Shaping a nanobody against Porphyromonas Cas2

The surface this nanobody covers is an exposed strand, the helix beside it and the loops nearby, with hydrophobic side chains in the middle and arginines toward one edge. It belongs to Cas2, a CRISPR-associated endoribonuclease from Porphyromonas. All structures and binding outcomes here are computed from modelled interfaces, not measured.

The target sequence: MSSKILIAYDISSHRCRQRVAKSLENYGIRVNKSVFICTIKTENQLNSLLDTFRPIISRKDSLFILPLCSRCYANAWFEEKKYSPKSRRKRKTKII

The starting nanobody: QVQLQESGGGLVQAGGSLRLSCAASGRTFGLQAMGWFRQAPGKEREFVATIFSIGNSRYYTDSVKGRFTISRDNAKNTVYLQMNSLKPDDTAVYYCAAGIIIRANFDYEDRYQYWGQGTQVTVSS

The two are predicted to dock like this:
Amino acid sequence: MSSKILIAYDISSHRCRQRVAKSLENYGIRVNKSVFICTIKTENQLNSLLDTFRPIISRKDSLFILPLCSRCYANAWFEEKKYSPKSRRKRKTKII
Amino acid sequence: QVQLQESGGGLVQAGGSLRLSCAASGRTFGLQAMGWFRQAPGKEREFVATIFSIGNSRYYTDSVKGRFTISRDNAKNTVYLQMNSLKPDDTAVYYCAAGIIIRANFDYEDRYQYWGQGTQVTVSS
């Protein structure tokens, strides 16, 4: 199964925030400072993401996942290319 | 705007089984997580299991893994908890909970917006 998801986060620690962003770049594109649109192809990928993120974030931090239907994703309006995972991976690490 | 009603609790001998049901009514369209917490006498309410809308991903607290199974019937807006190999330590009031979004920290109570009134499960030795 393949699903488009929106992931948004508010994480206090700069180091933890960078770890989350770096991991998310393997699954999708950053569409805002702390927001990614990702593709999850299997239940195992979602579980792996959650297992990676849960020990990194504290109770006061926020990370949430919102499933996107195909129509909602197709109609989404956002600026592209600024945060492409392939073209921005190293630059995101430098900037943040 | 969402009401949750648990059923299926009761008295059972150790080693027995129970199946809890949680029917959701009202504005159920946007529920992305449904799960179970429990509260034993004198203890804090603790996470038991949750199921997500994406891929029917399921998570369990360690003490119930392999014995409890959470499942969901989307047509009925109902979540089930099949509890097998019950132990006296499973004695508690079991609460159904529902959230409008999937959270990475899904085992905290404040991640869920809607709650049922609870159903008593008593496991005798």
């Amino acid at each position: 199964m393949s699903s488009k998801i929106l992931i948004a986060y508010d994480i206090s620690s700069h180091r933890c925030r960078q770890r989350v962003a770096k991991s998310l770049e393997n699954y999708g594109i950053r569409v805002n400072k702390s927001v990614f649109i990702c593709t999850i192809k299997t239940e195992n990928q979602l579980n792996s993401l959650l297992d990676t993120f849960r020990p990194i974030i504290s109770r006061k931090d926020s990370l949430f996942i919102l499933p996107l239907c195909s129509r909602c994703y197709a109609n989404a309006w956002f600026e592209e290319k600024k945060y492409s995972p392939k073209s921005r991976r190293k630059r995101k690490t430098k900037i943040i | 705007q969402v009401q949750l009603q648990e059923s299926g609790g009761g008295l059972v001998q150790a080693g027995g089984s129970l199946r809890l049901s949680c029917a959701a009514s009202g504005r159920t369209f946007g529920l992305q997580a449904m799960g179970w917490f429990r509260q034993a006498p004198g203890k804090e309410r603790e996470f038991v299991a949750t199921i997500f809308s994406i891929g029917n991903s399921r998570y369990y607290t360690d003490s119930v893994k392999g014995r409890f199974t959470i499942s969901r019937d989307n047509a009925k807006n109902t979540v089930y908890l099949q509890m097998n190999s019950l132990k006296p330590d499973d004695t508690a009031v079991y609460y159904c909970a529902a959230g409008i979004i999937i959270r990475a920290n899904f085992d905290y109570e404040d991640r869920y917006q809607y709650w049922g009134q609870g159903t008593q499960v008593t496991v005798s030795s």

Residues are numbered sequentially along each chain, without an antibody numbering scheme. Each step modifies the baseline, meaning the best design so far.

Compare the I102D and F106L double variant with the baseline: which is predicted to bind more tightly? The baseline, by far. In the binder's CDR3, Ile102 packs on the target's Ile65 and shares a backbone hydrogen bond with it, while Phe106 rests on the target's Arg54. The variant has no reliable pose, and the two changes cannot be judged separately.

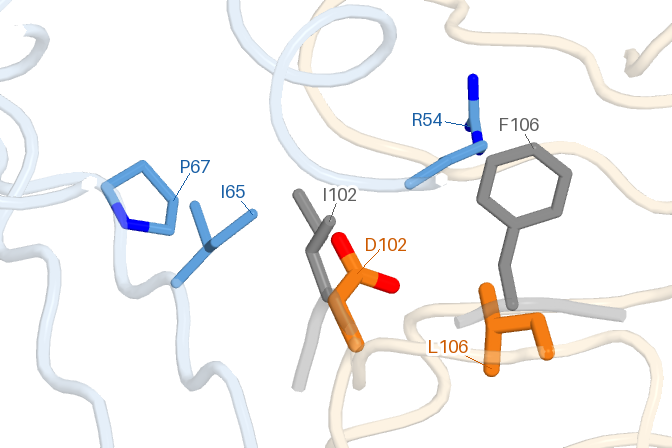
I102D and F106L near Arg54, Ile65 and Pro67, with old side chains gray, new ones orange and target residues blue. Here and below, any dashes link polar atoms that lie close in one sampled model; some don't hold up in repeat predictions, and the text doesn't count them.

Might G55V with I102R be expected to bind more poorly? Yes, much more poorly. The binder's Gly55, in CDR2, only grazes the target's Met1 and Glu43, while the arginine puts a charge where Ile102 meets the target's Ile65. No dependable complex emerges, and either change could be responsible.

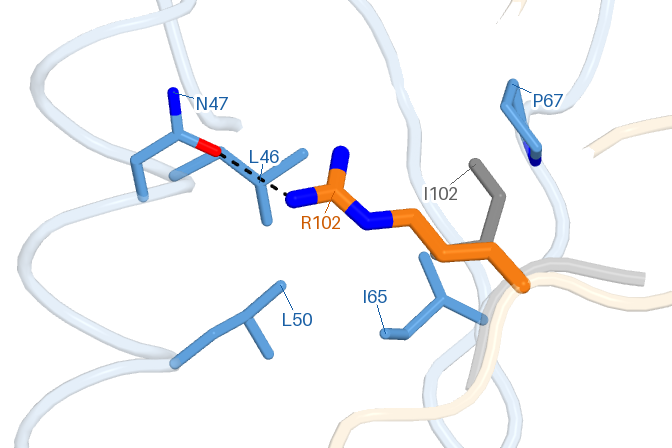
I102R with the target's Leu46, Asn47, Leu50, Ile65 and Pro67.

How does Y108W look for binding? Very poor, with a steep predicted decline. The binder's Tyr108, in CDR3, lies against the target's Arg59. Tryptophan can stack on arginine too, yet the model cannot place this variant with confidence. The larger ring may not fit.

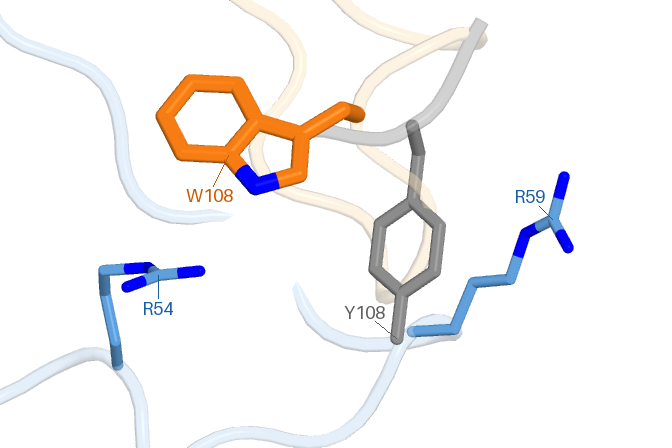
Y108W laid onto the baseline pose, near the target's Arg54 and Arg59.

Set I101H against the baseline: which should bind more tightly? The baseline, by a wide predicted margin. The binder's Ile101, in CDR3, packs on Phe64 and Leu66 of the target strand. With histidine the pose becomes uncertain, suggesting that a polar ring suits this greasy patch badly.

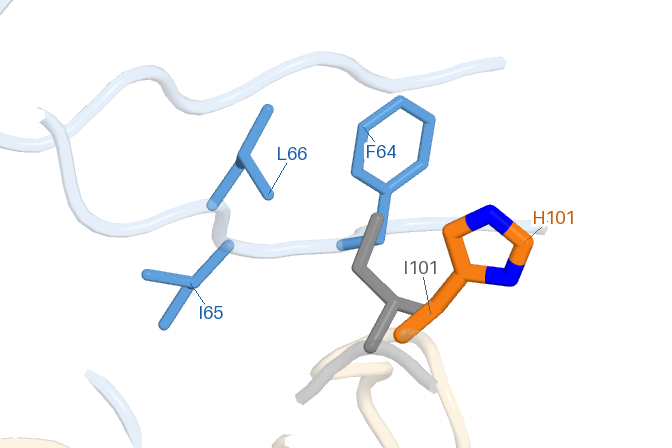
I101H laid onto the baseline pose, by the target's Phe64, Ile65 and Leu66.

Would R103Y with A104V be expected to weaken binding? No; the pair should bind better, and it becomes the baseline. In CDR3, the binder's Tyr103 keeps the arginine's packing on the target's Phe64 but drops its hydrogen bond to Ser62. Val104 retains alanine's backbone hydrogen bonds to the target's Arg54 and Leu63, and extends its packing from Leu63 to Leu50, Phe53, Arg54 and Ile57. The binder's Arg111 also gains a hydrogen bond to the target's Asp61 backbone. Better filling between helix and strand is a plausible reason, though neither change is tested alone.

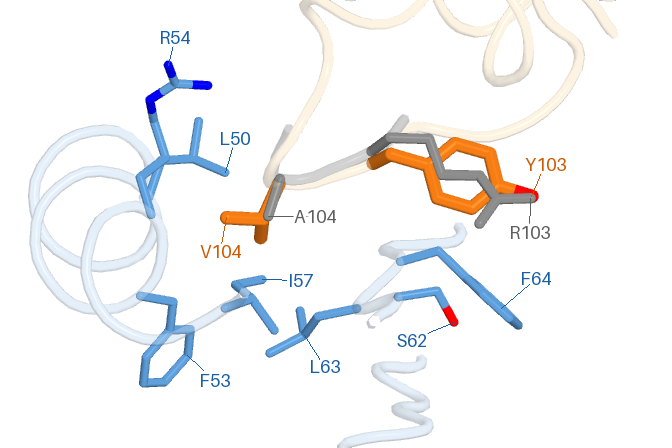
R103Y and A104V among the target's Leu50, Phe53, Arg54, Ile57, Ser62, Leu63 and Phe64.

What is the outlook for I102R by itself? Binding is predicted to deteriorate sharply. The binder's Ile102 now packs on both Ile65 and Pro67 of the target, and arginine leaves no trustworthy pose. A long, charged side chain seems ill suited to these nonpolar neighbors.

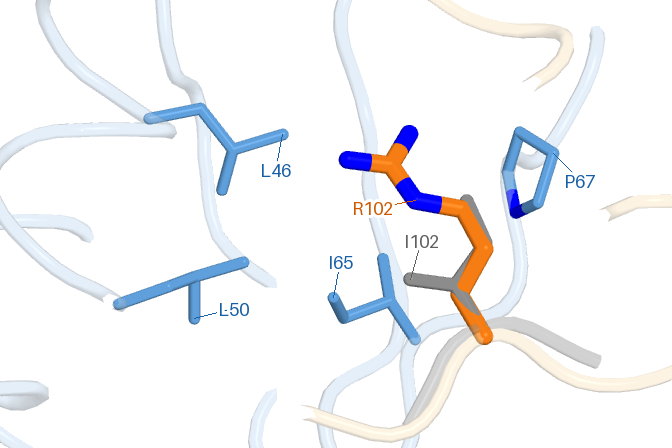
I102R near the target's Leu46, Leu50, Ile65 and Pro67.

Which is predicted to hold the target more tightly, I102E or the baseline? The baseline, easily. Glutamate keeps the backbone hydrogen bond and packing with the target's Ile65, but both it and the binder's Gln32, in CDR1, lose their packing on the target's Pro67. The binder's Ile54 picks up the target's Ile5. Since either charge fares badly, position 102 probably needs a hydrophobic side chain.

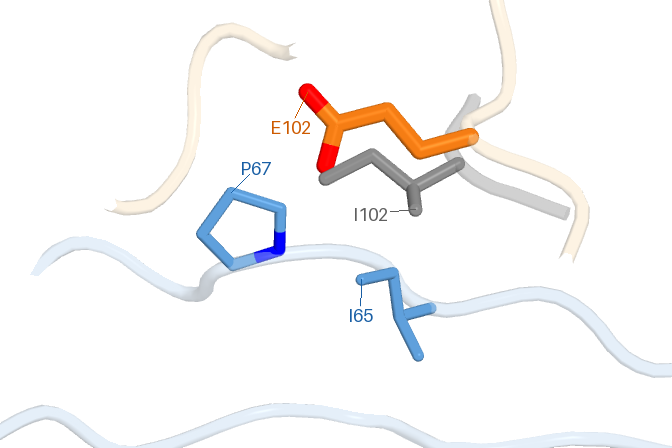
I102E beside the target's Ile65 and Pro67.

Might G55D with Y59W be expected to bind less well? Yes, far less well. In CDR2, the binder's Tyr59 hydrogen bonds to the target's Asn47 and packs on Leu50. Tryptophan removes its hydroxyl, while aspartate at 55 brings a negative charge near the target's Glu43. Either could hurt, and the variant yields no credible pose to tell them apart.

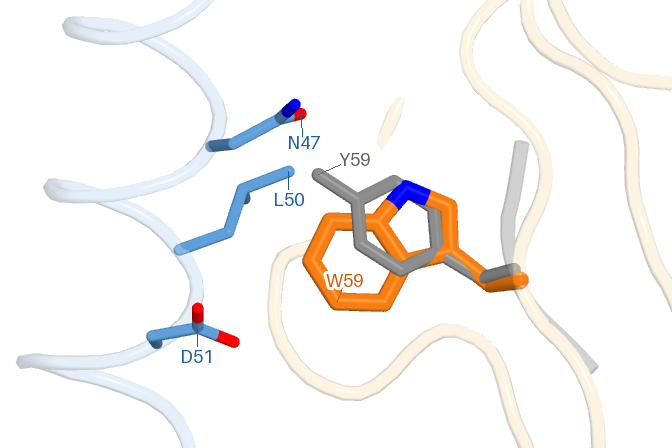
Y59W by the target's Asn47, Leu50 and Asp51.

How does Y103L fare? Badly; predicted binding falls a long way. Leucine still packs on the target's Phe64, as the binder's Tyr103 does, although the binder's Gln32 loses the target's Pro67. These contacts hardly explain so large a drop, but a flat ring may suit Phe64 better than a branched chain.

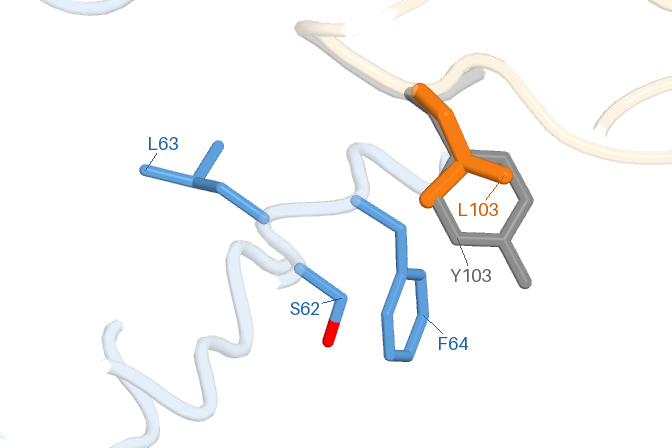
Y103L with the target's Ser62, Leu63 and Phe64.

Between F106Q and the baseline, which should bind more tightly? The prediction favors the baseline. The binder's Phe106 packs on the target's Arg54, whereas glutamine finds no lasting contact. The binder's Tyr59 shifts its packing from the target's Leu50 to Arg54. An aromatic face against arginine is a common favorable pairing, and losing it probably accounts for the decline.

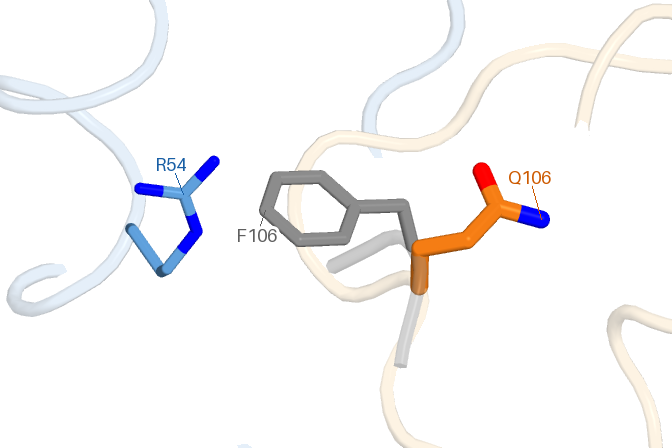
F106Q next to the target's Arg54.

Is N105E expected to bind more poorly? Yes, substantially so. The binder's Asn105, in CDR3, hydrogen bonds to the backbone of the target's Ser58 and Asp61. Glutamate is longer, lacks a side-chain hydrogen bond donor and could repel Asp61, which may be why no convincing pose forms.

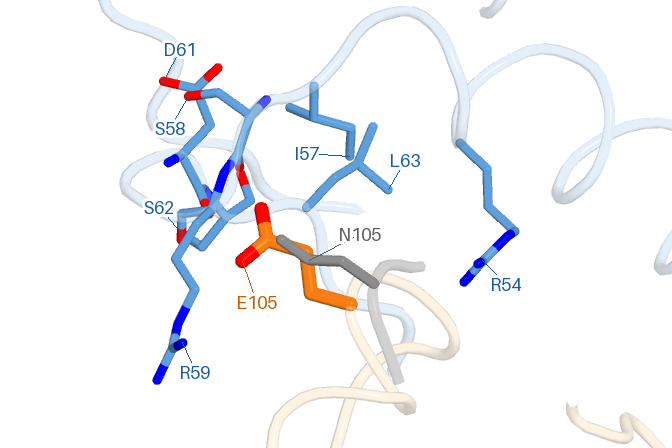
N105E laid onto the baseline pose, near the target's Ser58, Arg59 and Asp61.

How do S53G and F106L look together? Poor, with a large predicted loss. The binder's Ser53, in CDR2, only brushes the target's Pro67, and glycine makes no stable contact. Leucine at 106, like glutamine, fails to hold the target's Arg54. The binder's Tyr59 picks up Arg54, and its Gln32 loses Pro67. The missing ring may matter again, but glycine could also loosen CDR2.

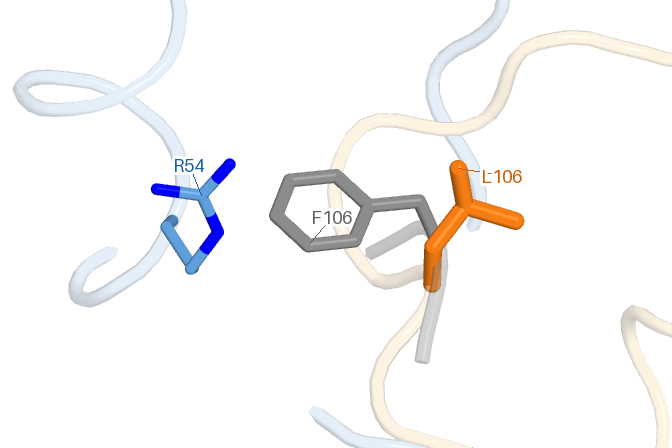
F106L next to the target's Arg54.

Compare I101V with the baseline: which is predicted to bind more tightly? The I101V variant, which becomes the new baseline. Valine packs on the target's Phe64 and Leu66 just as isoleucine does, while the binder's Ile102 loses its packing on the target's Ile65. The contacts do not explain the gain, though alongside histidine it suggests that a compact, nonpolar residue fits best.

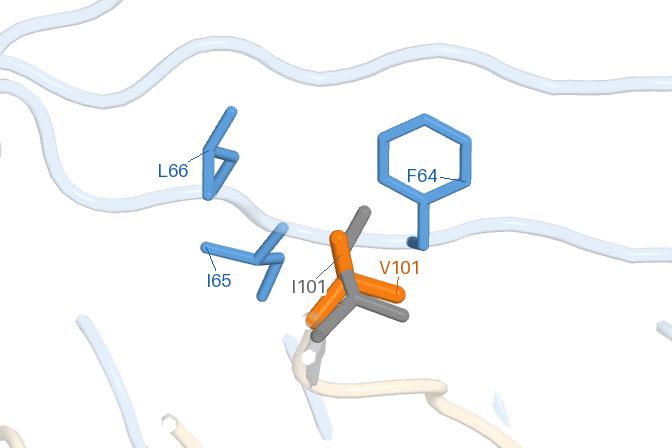
I101V against the target's Phe64, Ile65 and Leu66.

Might G55R with D110R be expected to weaken binding? Yes, poorer binding is expected. Where glycine has only glancing contacts, the binder's Arg55 hydrogen bonds to the backbone of the target's Ile40 and Lys41 and packs on Thr42 and Glu43. But reversing the charge at 110, in CDR3, removes a salt bridge to the target's Arg59, and the binder's Ser57 loses a hydrogen bond to the target's Asn47. These losses may outweigh the gains, though neither change is isolated.

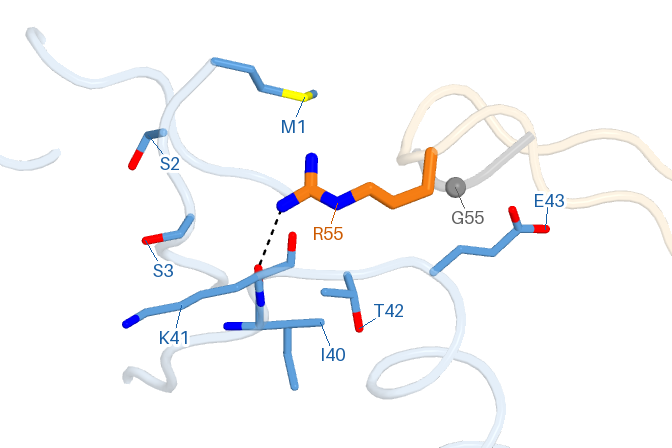
G55R near the target's Ile40, Lys41, Thr42 and Glu43.

How does I54E look for binding? Unfavorable; predicted binding declines. The binder's Ile54, in CDR2, packs on the target's Leu46 and Pro67. Glutamate keeps Pro67 but trades Leu46 for Met1, probably because a carboxylate is a poor partner for leucine.

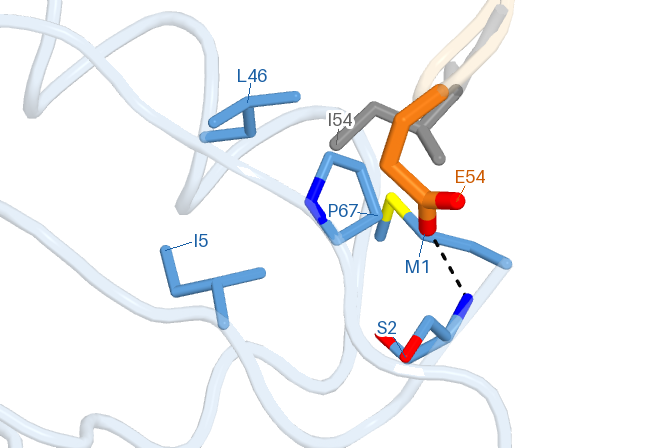
I54E with the target's Met1, Leu46 and Pro67.

Which should bind more tightly, G55F or the baseline? G55F comes out ahead in the prediction and is carried forward. The binder's Phe55 spreads across the target's Ile40, Lys41, Thr42, Glu43 and Leu46, a surface glycine leaves largely uncovered. The binder's Phe52, Ser57 and Ile102 gain packing on the target's Leu46, Glu43 and Ile65 respectively, while Val104 lets go of its packing on Phe53 and Arg54, and Ser57 loses its bond to Asn47. The added coverage likely explains the benefit. Earlier changes at 55 all came paired, so they say little about the position itself.

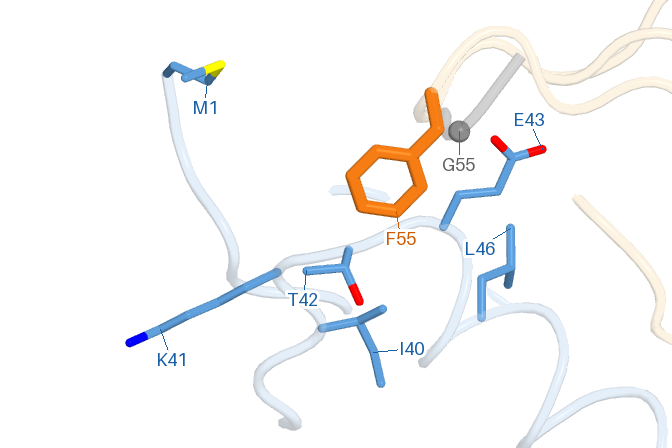
G55F against the target's Ile40, Lys41, Thr42, Glu43 and Leu46.

Might Y108E be expected to bind more poorly? No; binding should be similar, and the baseline keeps its tyrosine. The binder's Glu108 replaces ring packing on the target's Arg59 with a salt bridge, apparently an even trade. Elsewhere, the binder's Val104 gains packing on the target's Ile57, and Ile102 loses it on Ile65. Tryptophan's trouble here may therefore be bulk.

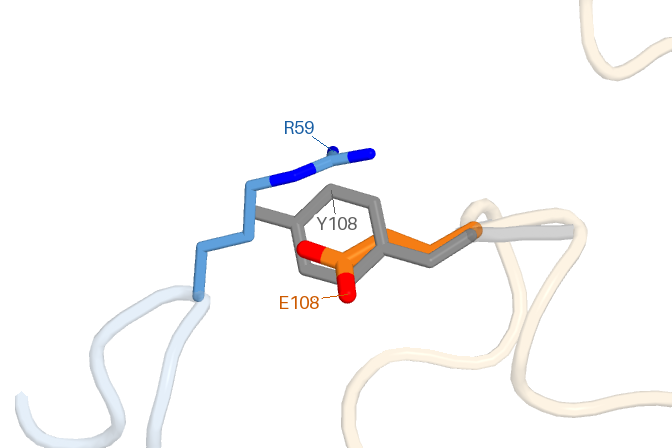
Y108E beside the target's Arg59.

What does Y103I do for binding? It is predicted to weaken it greatly. The binder's Tyr103 packs on the target's Ser62 and Phe64, and isoleucine holds neither steadily. The binder's Ile102 and Val104 gain some packing, but its Phe52 loses the target's Leu46 and Val101 loses Leu66. As with leucine, a branched aliphatic chain seems a poor substitute for the ring.

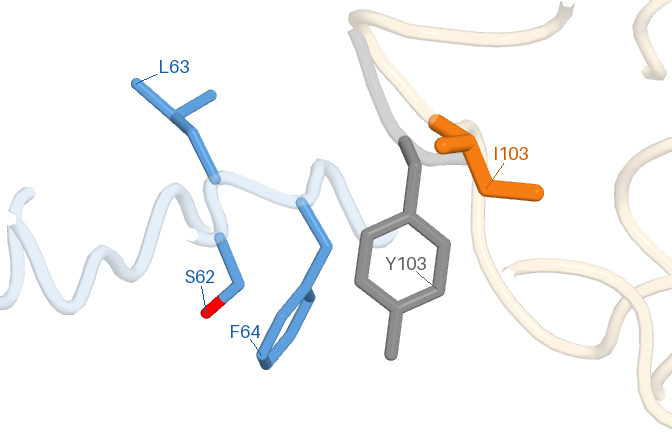
Y103I by the target's Ser62, Leu63 and Phe64.

The best design overall carries G55F, I101V, R103Y and A104V. It is predicted to bind far better than the starting nanobody, with a confidently modelled interface.

Its sequence: QVQLQESGGGLVQAGGSLRLSCAASGRTFGLQAMGWFRQAPGKEREFVATIFSIFNSRYYTDSVKGRFTISRDNAKNTVYLQMNSLKPDDTAVYYCAAGIVIYVNFDYEDRYQYWGQGTQVTVSS

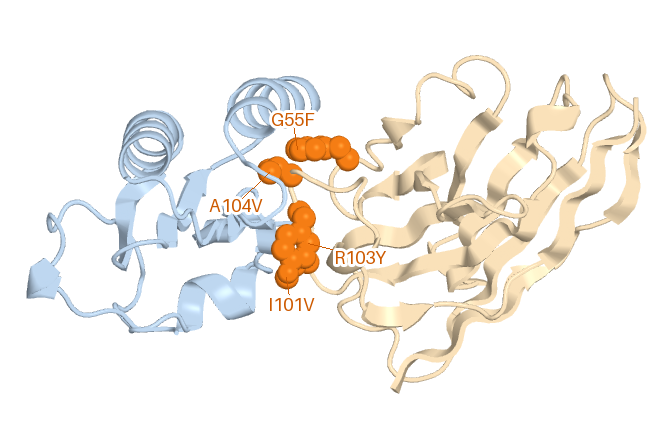
The final complex, with the target pale blue, the binder pale orange and side chains that differ from the start as orange spheres.

For this target, the predictions favor a CDR3 that pairs its backbone with the target's Leu63 and Ile65 and covers the nonpolar surface around them. That means compact valine at binder position 101, isoleucine at 102, and tyrosine at 103 with valine at 104. In CDR2, they favor hydrophobic Ile54 against the target's Leu46 and Pro67, and Phe55 across the stretch from Ile40 to Leu46.

At the polar edge, the models prefer the binder's Asn105 to glutamate, and an aromatic ring at 106 against the target's Arg54. The best design also keeps salt bridges from its Asp107 and Asp110 to the target's Arg54 and Arg59, while position 108 accepts tyrosine or glutamate. The predictions argue against histidine at 101, charges at 102, glutamate at 54, leucine or isoleucine at 103, and tryptophan at 108.